Side-chain changes in a minibinder against a SIR2 family deacylase

The target is a SIR2 family NAD-dependent protein deacylase from Burkholderiaceae, possibly a single domain of it.

Target sequence: RDTIPHAGYELLLKWARAKHHGAFVYTSNVDGQFQAAGFDEARIVECHGSIHRFQCARACTPAIWAAPPSIVPARPPRCPRCGGRARPNFLLFSDPAWIVARTNSQRLRMEVWRMAPIRPVVIEIGAGIALPGVRMFAESLRLPLVRINTHDSDSSSANFLSLHGTALDVLRRIDDSLIAQVATTYVR

Starting binder: RERSELREDGNGTLYVEYNGKPRPLSEIVRKFFSDDSDRIIILSASPRERERERERERERERRERQ

Here is the predicted structure of the unmutated complex.
Amino acid sequence: RDTIPHAGYELLLKWARAKHHGAFVYTSNVDGQFQAAGFDEARIVECHGSIHRFQCARACTPAIWAAPPSIVPARPPRCPRCGGRARPNFLLFSDPAWIVARTNSQRLRMEVWRMAPIRPVVIEIGAGIALPGVRMFAESLRLPLVRINTHDSDSSSANFLSLHGTALDVLRRIDDSLIAQVATTYVR
Amino acid sequence: RERSELREDGNGTLYVEYNGKPRPLSEIVRKFFSDDSDRIIILSASPRERERERERERERERRERQ
Repeated sequence: RDTIPHAGYELLLKWARAKHHGAFVYTSNVDGQFQAAGFDEARIVECHGSIHRFQCARACTPAIWAAPPSIVPARPPRCPRCGGRARPNFLLFSDPAWIVARTNSQRLRMEVWRMAPIRPVVIEIGAGIALPGVRMFAESLRLPLVRINTHDSDSSSANFLSLHGTALDVLRRIDDSLIAQVATTYVR
Repeated sequence: RERSELREDGNGTLYVEYNGKPRPLSEIVRKFFSDDSDRIIILSASPRERERERERERERERRERQ
């Protein structure tokens, strides 16, 4: 599957820390797994929001607050302004009430982090057509793009490397290739 | 699956099809992760979030056409 297990997050974080300017994550995941794995919250865009943040269900206020503790089952969350229902701050289908301000702040941080000219390598895991803006940006600038998926039959060429397999298996194969490169460099 | 699937030869070398020809995986990975690259962008989505994003994009396009 395209889901990234804990060991895969560790590999991605290792590679991020090896780069001089680190990494930025752009994810449609709403579950906070990149944060839990140790990625810097200031370098994550949650383009569909997060289950760990709450908003007024009717958006009566622009406020976005931390979700209640996960073990508070007896009381439904309430908006502190109007007393109505509170909901998770993540994008639903046909969702005009979703408050985008937190995601927009995350996007602005990514925009500031990207300096021109820059030469990132782009790693796409399970995104496919889901995140077309960043993918098209990488393709238009001829940035190296490594796609990892279990469902697409893509051809690799020029600045595009498509690898089929589970996320962890492919990430491990990439890491093995990088380790061998470093060892060869030191010996020579 | 077929074109992006990793294949192994008798010496344990992994190959990927690149530009229509099998190439050692390590050579292509080295090219993509070269020292000239100073940062990483990670794009991540689940299959369910991919379908949800396609639905949201169609809805956004409909709203903009109004």

The 66-residue binder threads a strand, residues 39–44, between two target strands, hydrogen bonding to the backbone of G22–S28 on one side and V121–I125 on the other. Its first helix lays V29, F32 and F33 on a nonpolar target surface that includes W15, V146, I174 and L178. Its N-terminal region follows target S155–H164, and its second helix passes target F93 and A130. All structures and binding outcomes here are computer predictions, with nothing measured. Each round is compared with the working design, the best so far.

1. E2T+L25Q+R30E+R56H. In the binder's first helix, L25 rests on target L163 and R173, and R30 on Q181. Loop residue E2 grazes target S153, and R56, in the second helix, meets L91. The variant is far less likely to bind, by the model. No reliable pose emerges, so contacts cannot explain the result, though glutamine may suit the nonpolar site of L25 poorly.

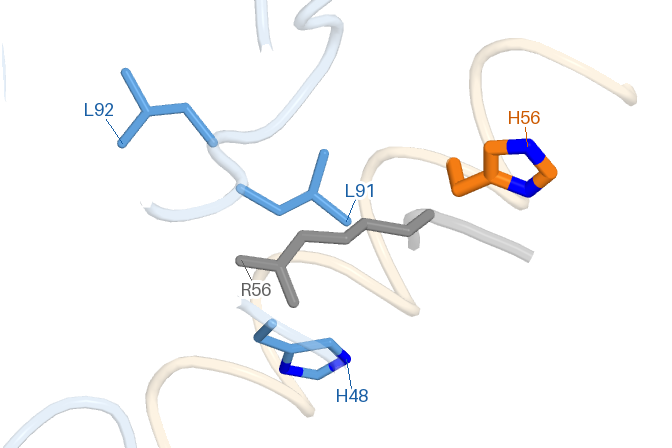
R56H near target H48, L91 and L92, with the variant laid onto the earlier pose (old side chain gray, new orange, target blue). Dashes in these pictures mark polar contacts in a single prediction; the text goes by what most predictions agree on, which may be fewer bonds.

2. S4G+L25F+E53D. Loop residue S4 lies along target S162–H164, L25 touches L163 and R173, and E53, in the second helix, touches A130. The set is predicted to be beneficial and becomes the working design. G4 keeps the backbone bond to target H164, F25 extends to I174, and D53 hydrogen bonds to H48. Fuller nonpolar packing by the ring may contribute.

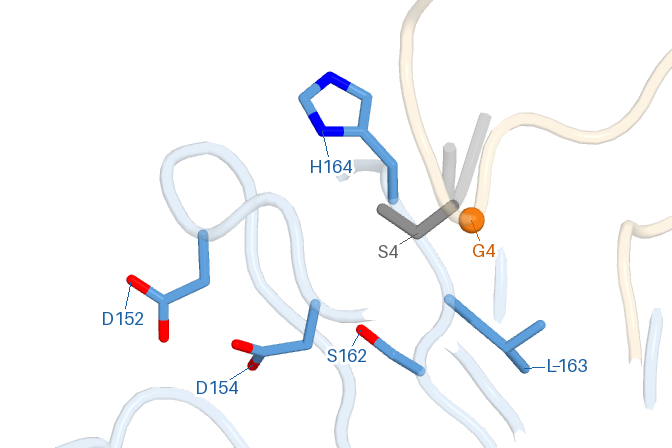
S4G beside target S162, L163 and H164.

3. V16I+D38S+R50K+E57L. Strand residue V16 contacts target L161, and loop residue D38 bonds to the backbone of H20, H21 and R119. In the second helix, R50 pairs with target D2, while E57 has no lasting partner. This design ranks worse. I16 moves to target L163, K50 switches to D31, and L57 finds F90. S38 retains only the bond to target H21, which may loosen the approach to the central strand.

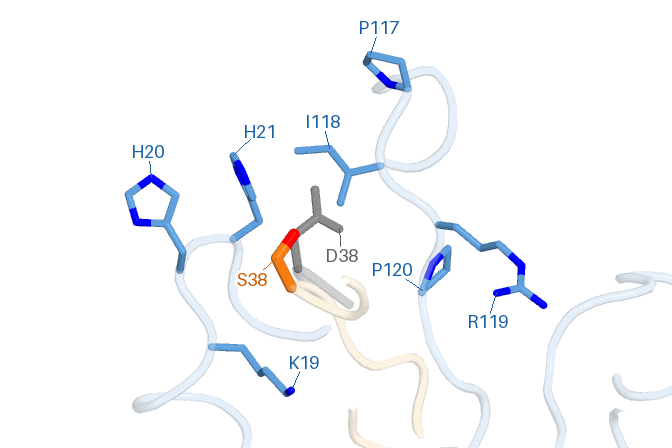
D38S near target H20, H21 and R119.

4. F33A+A45L+E49A. F33 nestles among target W15, V121, I123, V146, I174 and L178. A45, just past the central strand, touches target A127, and E49 brushes S28. A much weaker binder is expected. The pose shifts, and although L45 gains target Y26, T27 and A130, A33 hardly reaches anything. Emptying the ring's hydrophobic pocket is the likeliest cost.

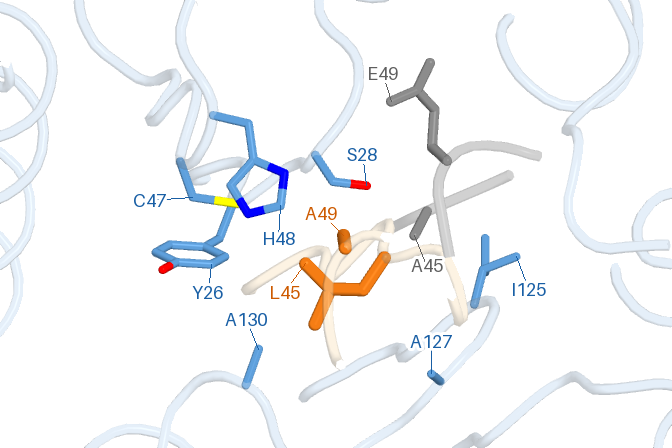
A45L+E49A among target Y26, S28, A127 and A130.

5. R3I+S37I+E55R. Loop residue R3 hydrogen bonds to target S155, S37 bonds to K19 and the backbone of R119 and V121, and E55 skims F93. The changes are predicted to be deleterious. I3 and R55 make little or no contact, while I37 packs along target R119–V121. A branched side chain may be awkward in this loop.

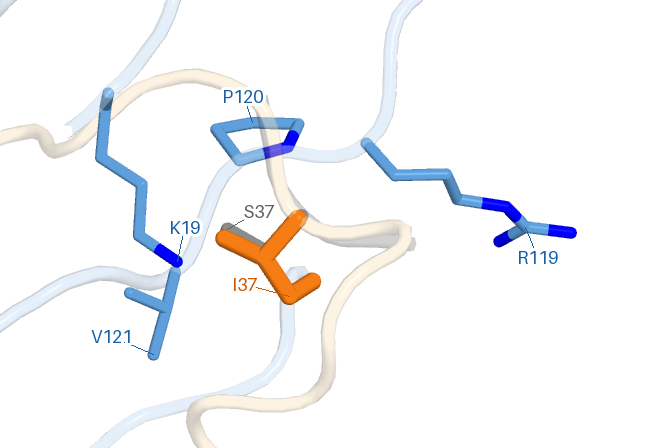
S37I beside target K19, R119, P120 and V121.

6. L43A+S44N+R50Q+R60F. In the central strand, L43 contacts target Y26, V122, E124 and V134, and S44 touches F34. R50 pairs with target D2, and R60 is free. The predicted effect is neutral, and the working design stands. Both strand positions keep their backbone pairing. N44 adds hydrogen bonds to target T27 and N29, perhaps offsetting the packing lost with A43. Q50 bonds to the backbone of target D2 and T3, and F60 stays unengaged.

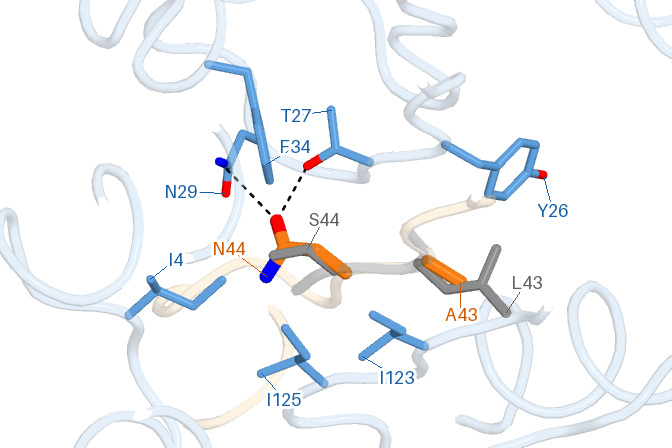
S44N+L43A among target Y26, T27, N29 and I125.

7. S34V+S44Y+S46G+R50Q. S34, in the first helix, and loop residue S46 lie at the margins of target K19 and N29, respectively. S44 touches target F34, and R50 pairs with D2. The variant is expected to be a stronger binder and is carried forward. Y44 spans target T3, I4, N29, F34 and I125 and hydrogen bonds to the I4 backbone. G46 bonds to target S28, Q50 stays by D2, and V34 remains peripheral. Tyrosine plausibly fills space that serine left open, though its contribution is not isolated.

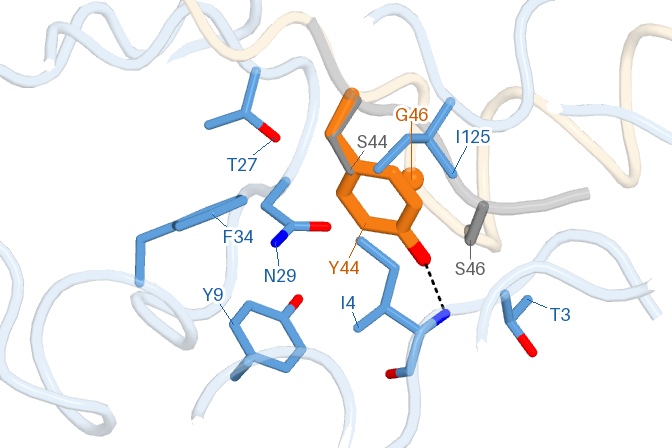
S44Y+S46G among target T3, I4, N29, F34 and I125.

8. V34D+D36E+P47E+D53P. V34 and D36 sit at the interface edge. In the second helix, P47 touches target T3, and D53 now hydrogen bonds to the backbone of I129–L131. Binding is less likely, by the model. D34 gains a salt bridge to target R119, but E47 leaves T3 and P53 has no stable contact. Proline cannot replace the carboxylate's bonds and may also distort the helix.

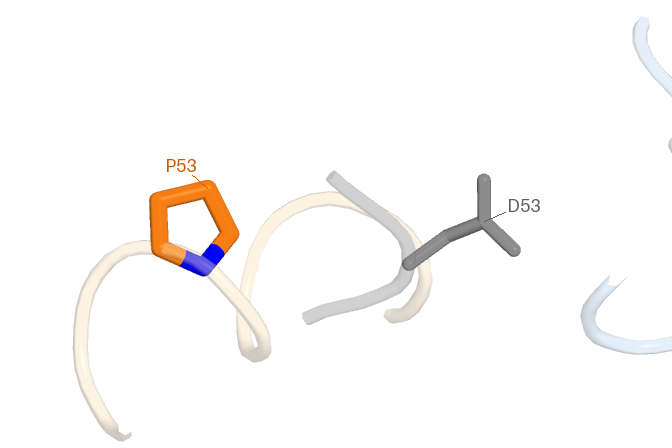
D53P, with the old binder laid onto the new pose and no target residue near enough to draw.

9. R3P+E17I+D38R. R3 and D38 form salt bridges with target D154 and R119, respectively, while strand residue E17 grazes L161. The ranking is about level, so nothing is adopted. P3 and I17 touch the target only lightly, and R38 preserves the backbone bond to R119. Both salt bridges disappear, suggesting that neither is essential.

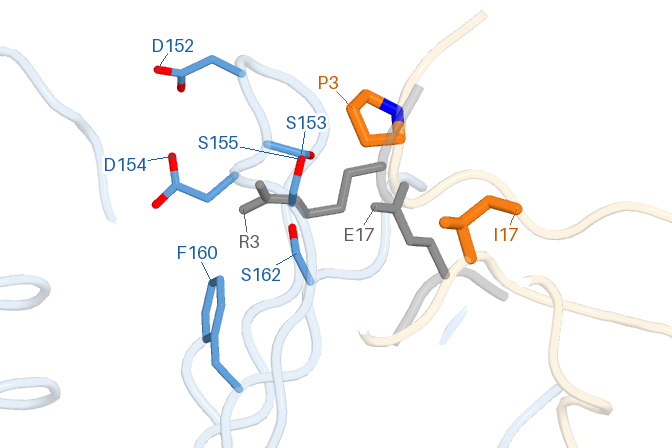
R3P+E17I near target S153, D154 and S155.

10. L6M+F33Y+I42M+L43Q. Loop residue L6 leans on target R173, and F33 occupies the W15 pocket. I42 contacts target L12, V25, F34 and F39, while L43 lies against Y26, V122, E124, F137 and A138. The combination is predicted to be strongly deleterious. M6 adds target V170, but Y33 loses V146 and I174, M42 loses F34, and Q43 turns toward L131. Placing polar groups in two largely nonpolar sites probably costs more than it returns.

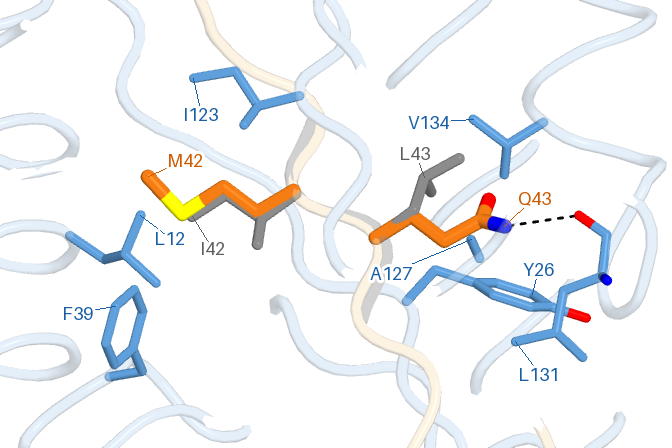
L43Q+I42M among target L12, Y26, F39 and L131.

11. R3S+L43R+A45K. R3 pairs with target D154, L43 sits by V122 and F137, and A45 touches V134. This variant ranks far worse. S3 bonds to the backbone of target D154, K45 reaches L131, and R43 forms a salt bridge with E124. That bridge may not repay burying a charge. Across the variants at 43, smallness seems better tolerated than polarity.

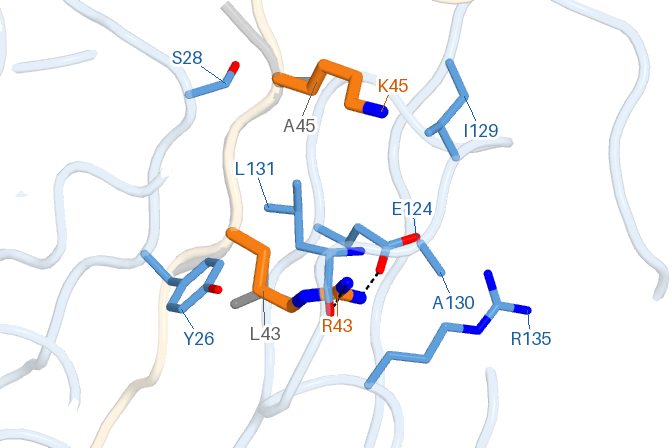
L43R+A45K near target E124, L131 and R135.

12. V29I+S37W+I40D+E49S. V29 rests on target S177 and L178, S37 tucks against P120 and V121, and E49 bonds to S28. In the central strand, I40 contacts target W15, K19, A23 and I123. The model expects a weaker binder. The pose moves, and I29 adds target I174 while W37 and S49 lose contact. D40 turns toward target H21 and W113, probably because a carboxylate is ill suited to the isoleucine's nonpolar site.

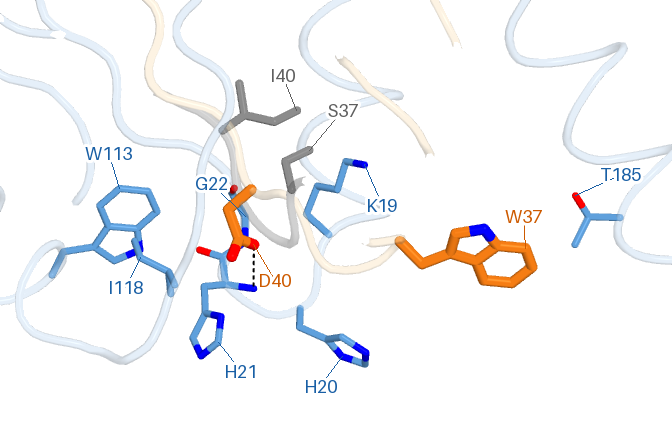
I40D+S37W near target H21, G22 and W113.

13. E5Q+Y44P+R48A+R52K. Loop residue E5 skims target H164, and Y44 pairs with the backbone of Y26 and S28. In the second helix, R48 contacts target F90 and L91, and R52 contacts F93. The predicted effect is deleterious. P44 keeps only packing with target T27 and F34, while A48 and K52 leave their former partners. Proline lacks a backbone NH, which likely breaks the strand pairing here.

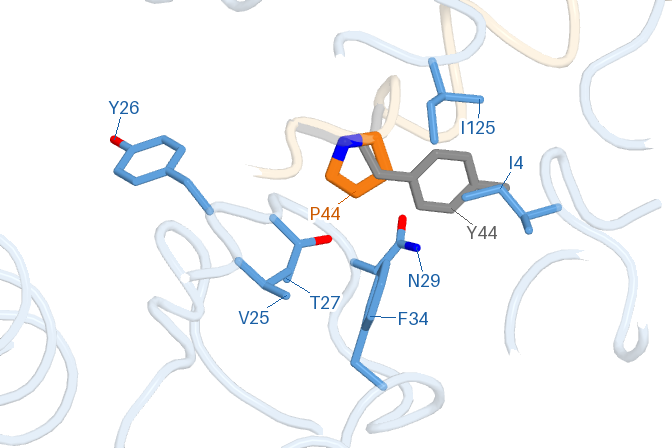
Y44P beside target Y26, T27 and F34.

14. F33Q+R52Q+R56Y. F33 fills the pocket at target W15 and I123. R52 touches target F93, and R56 lies over A130 and L131. By the model, binding becomes much less likely. Q33 abandons the pocket for a hydrogen bond to target Q181, Q52 loses F93, and Y56 keeps only A130. Every replacement of F33 so far accompanies a large decline, which points to a need for its nonpolar ring.

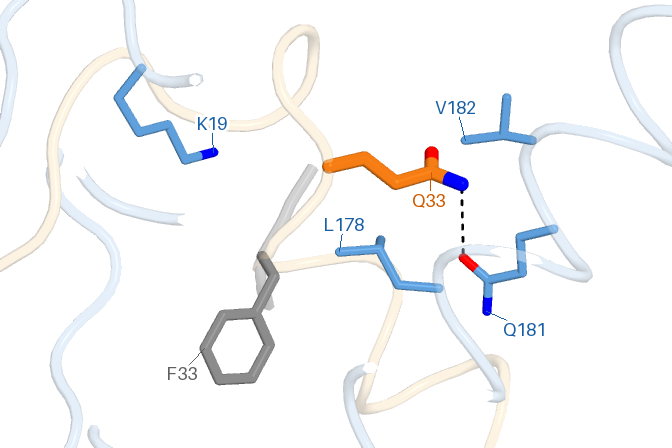
F33Q near target K19, L178 and Q181, with the old binder laid onto the new pose.

15. D36Q+R39D+R48S. D36 grazes target R119, and R48 contacts F90 and L91. R39, opening the central strand, hydrogen bonds to the backbone of target W113, R114, A116 and I118. The design ranks worse. Q36 bonds to target R119, and S48 loses both partners. D39 keeps the strand pairing but bonds to target H21 and R119 instead. Arginine probably suits the carbonyls at the end of the target helix, to which aspartate cannot donate hydrogen bonds.

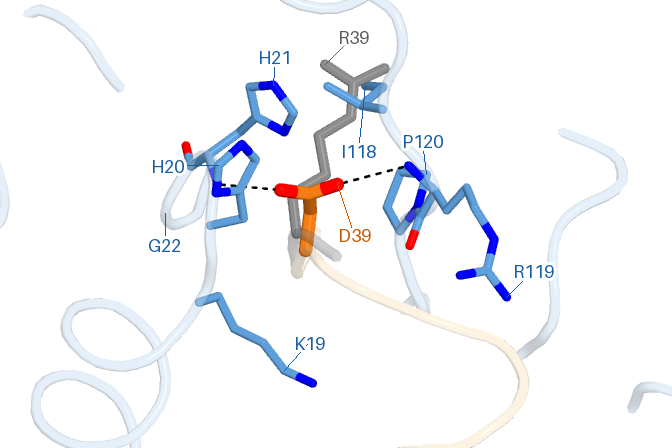
R39D near target H21, I118 and R119.

16. R3P+S37A+D38R. R3 pairs with target D154, S37 bonds to K19 and touches P120 and V121, and D38 pairs with R119. The changes are predicted to be beneficial and are kept. P3 lies on target S153 and D154, A37 fits against V121, and R38 hydrogen bonds to H21. Round 9 shared R3P+D38R, so the difference presumably comes from S37A, from retaining E17, which now bonds through its backbone to target S156, or from both.

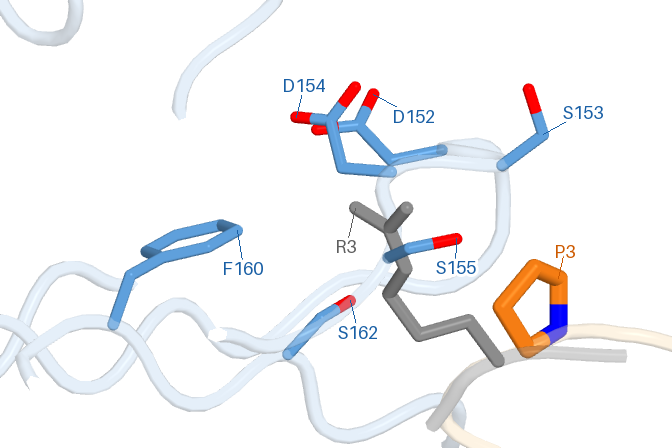
R3P beside target S153, D154 and S155.

The best design comes from round 16 and combines the changes of rounds 2, 7 and 16. It ranks far better than the start, and its interface is predicted with confidence.

Final binder: REPGELREDGNGTLYVEYNGKPRPFSEIVRKFFVDDARRIIILYAGPREQERDRERERERERRERQ

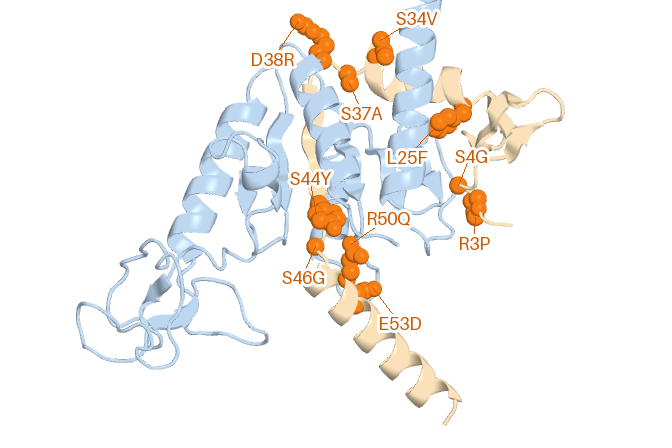
The final complex, with the target pale blue, the binder pale orange and side chains that differ from the start as orange spheres.

The predictions favor a binder strand paired along both edges with the target, although changes always came in groups, so individual preferences are inferences. That strand does best with arginine at 39 for the target's backbone carbonyls, nonpolar residues at 40–43, and tyrosine at 44 beside target I4 and F34. In the first helix, the predictions favor phenylalanine at 33 in the target's W15 pocket and at 25 against L163 and I174. They also favor a small residue at 37, and aspartate at 53 for the target backbone around A130. They disfavor polar or charged groups at 33, 40 and 43, bulk at 37, and proline at 44 or 53. Salt bridges at binder positions 3, 38 and 50 appear dispensable.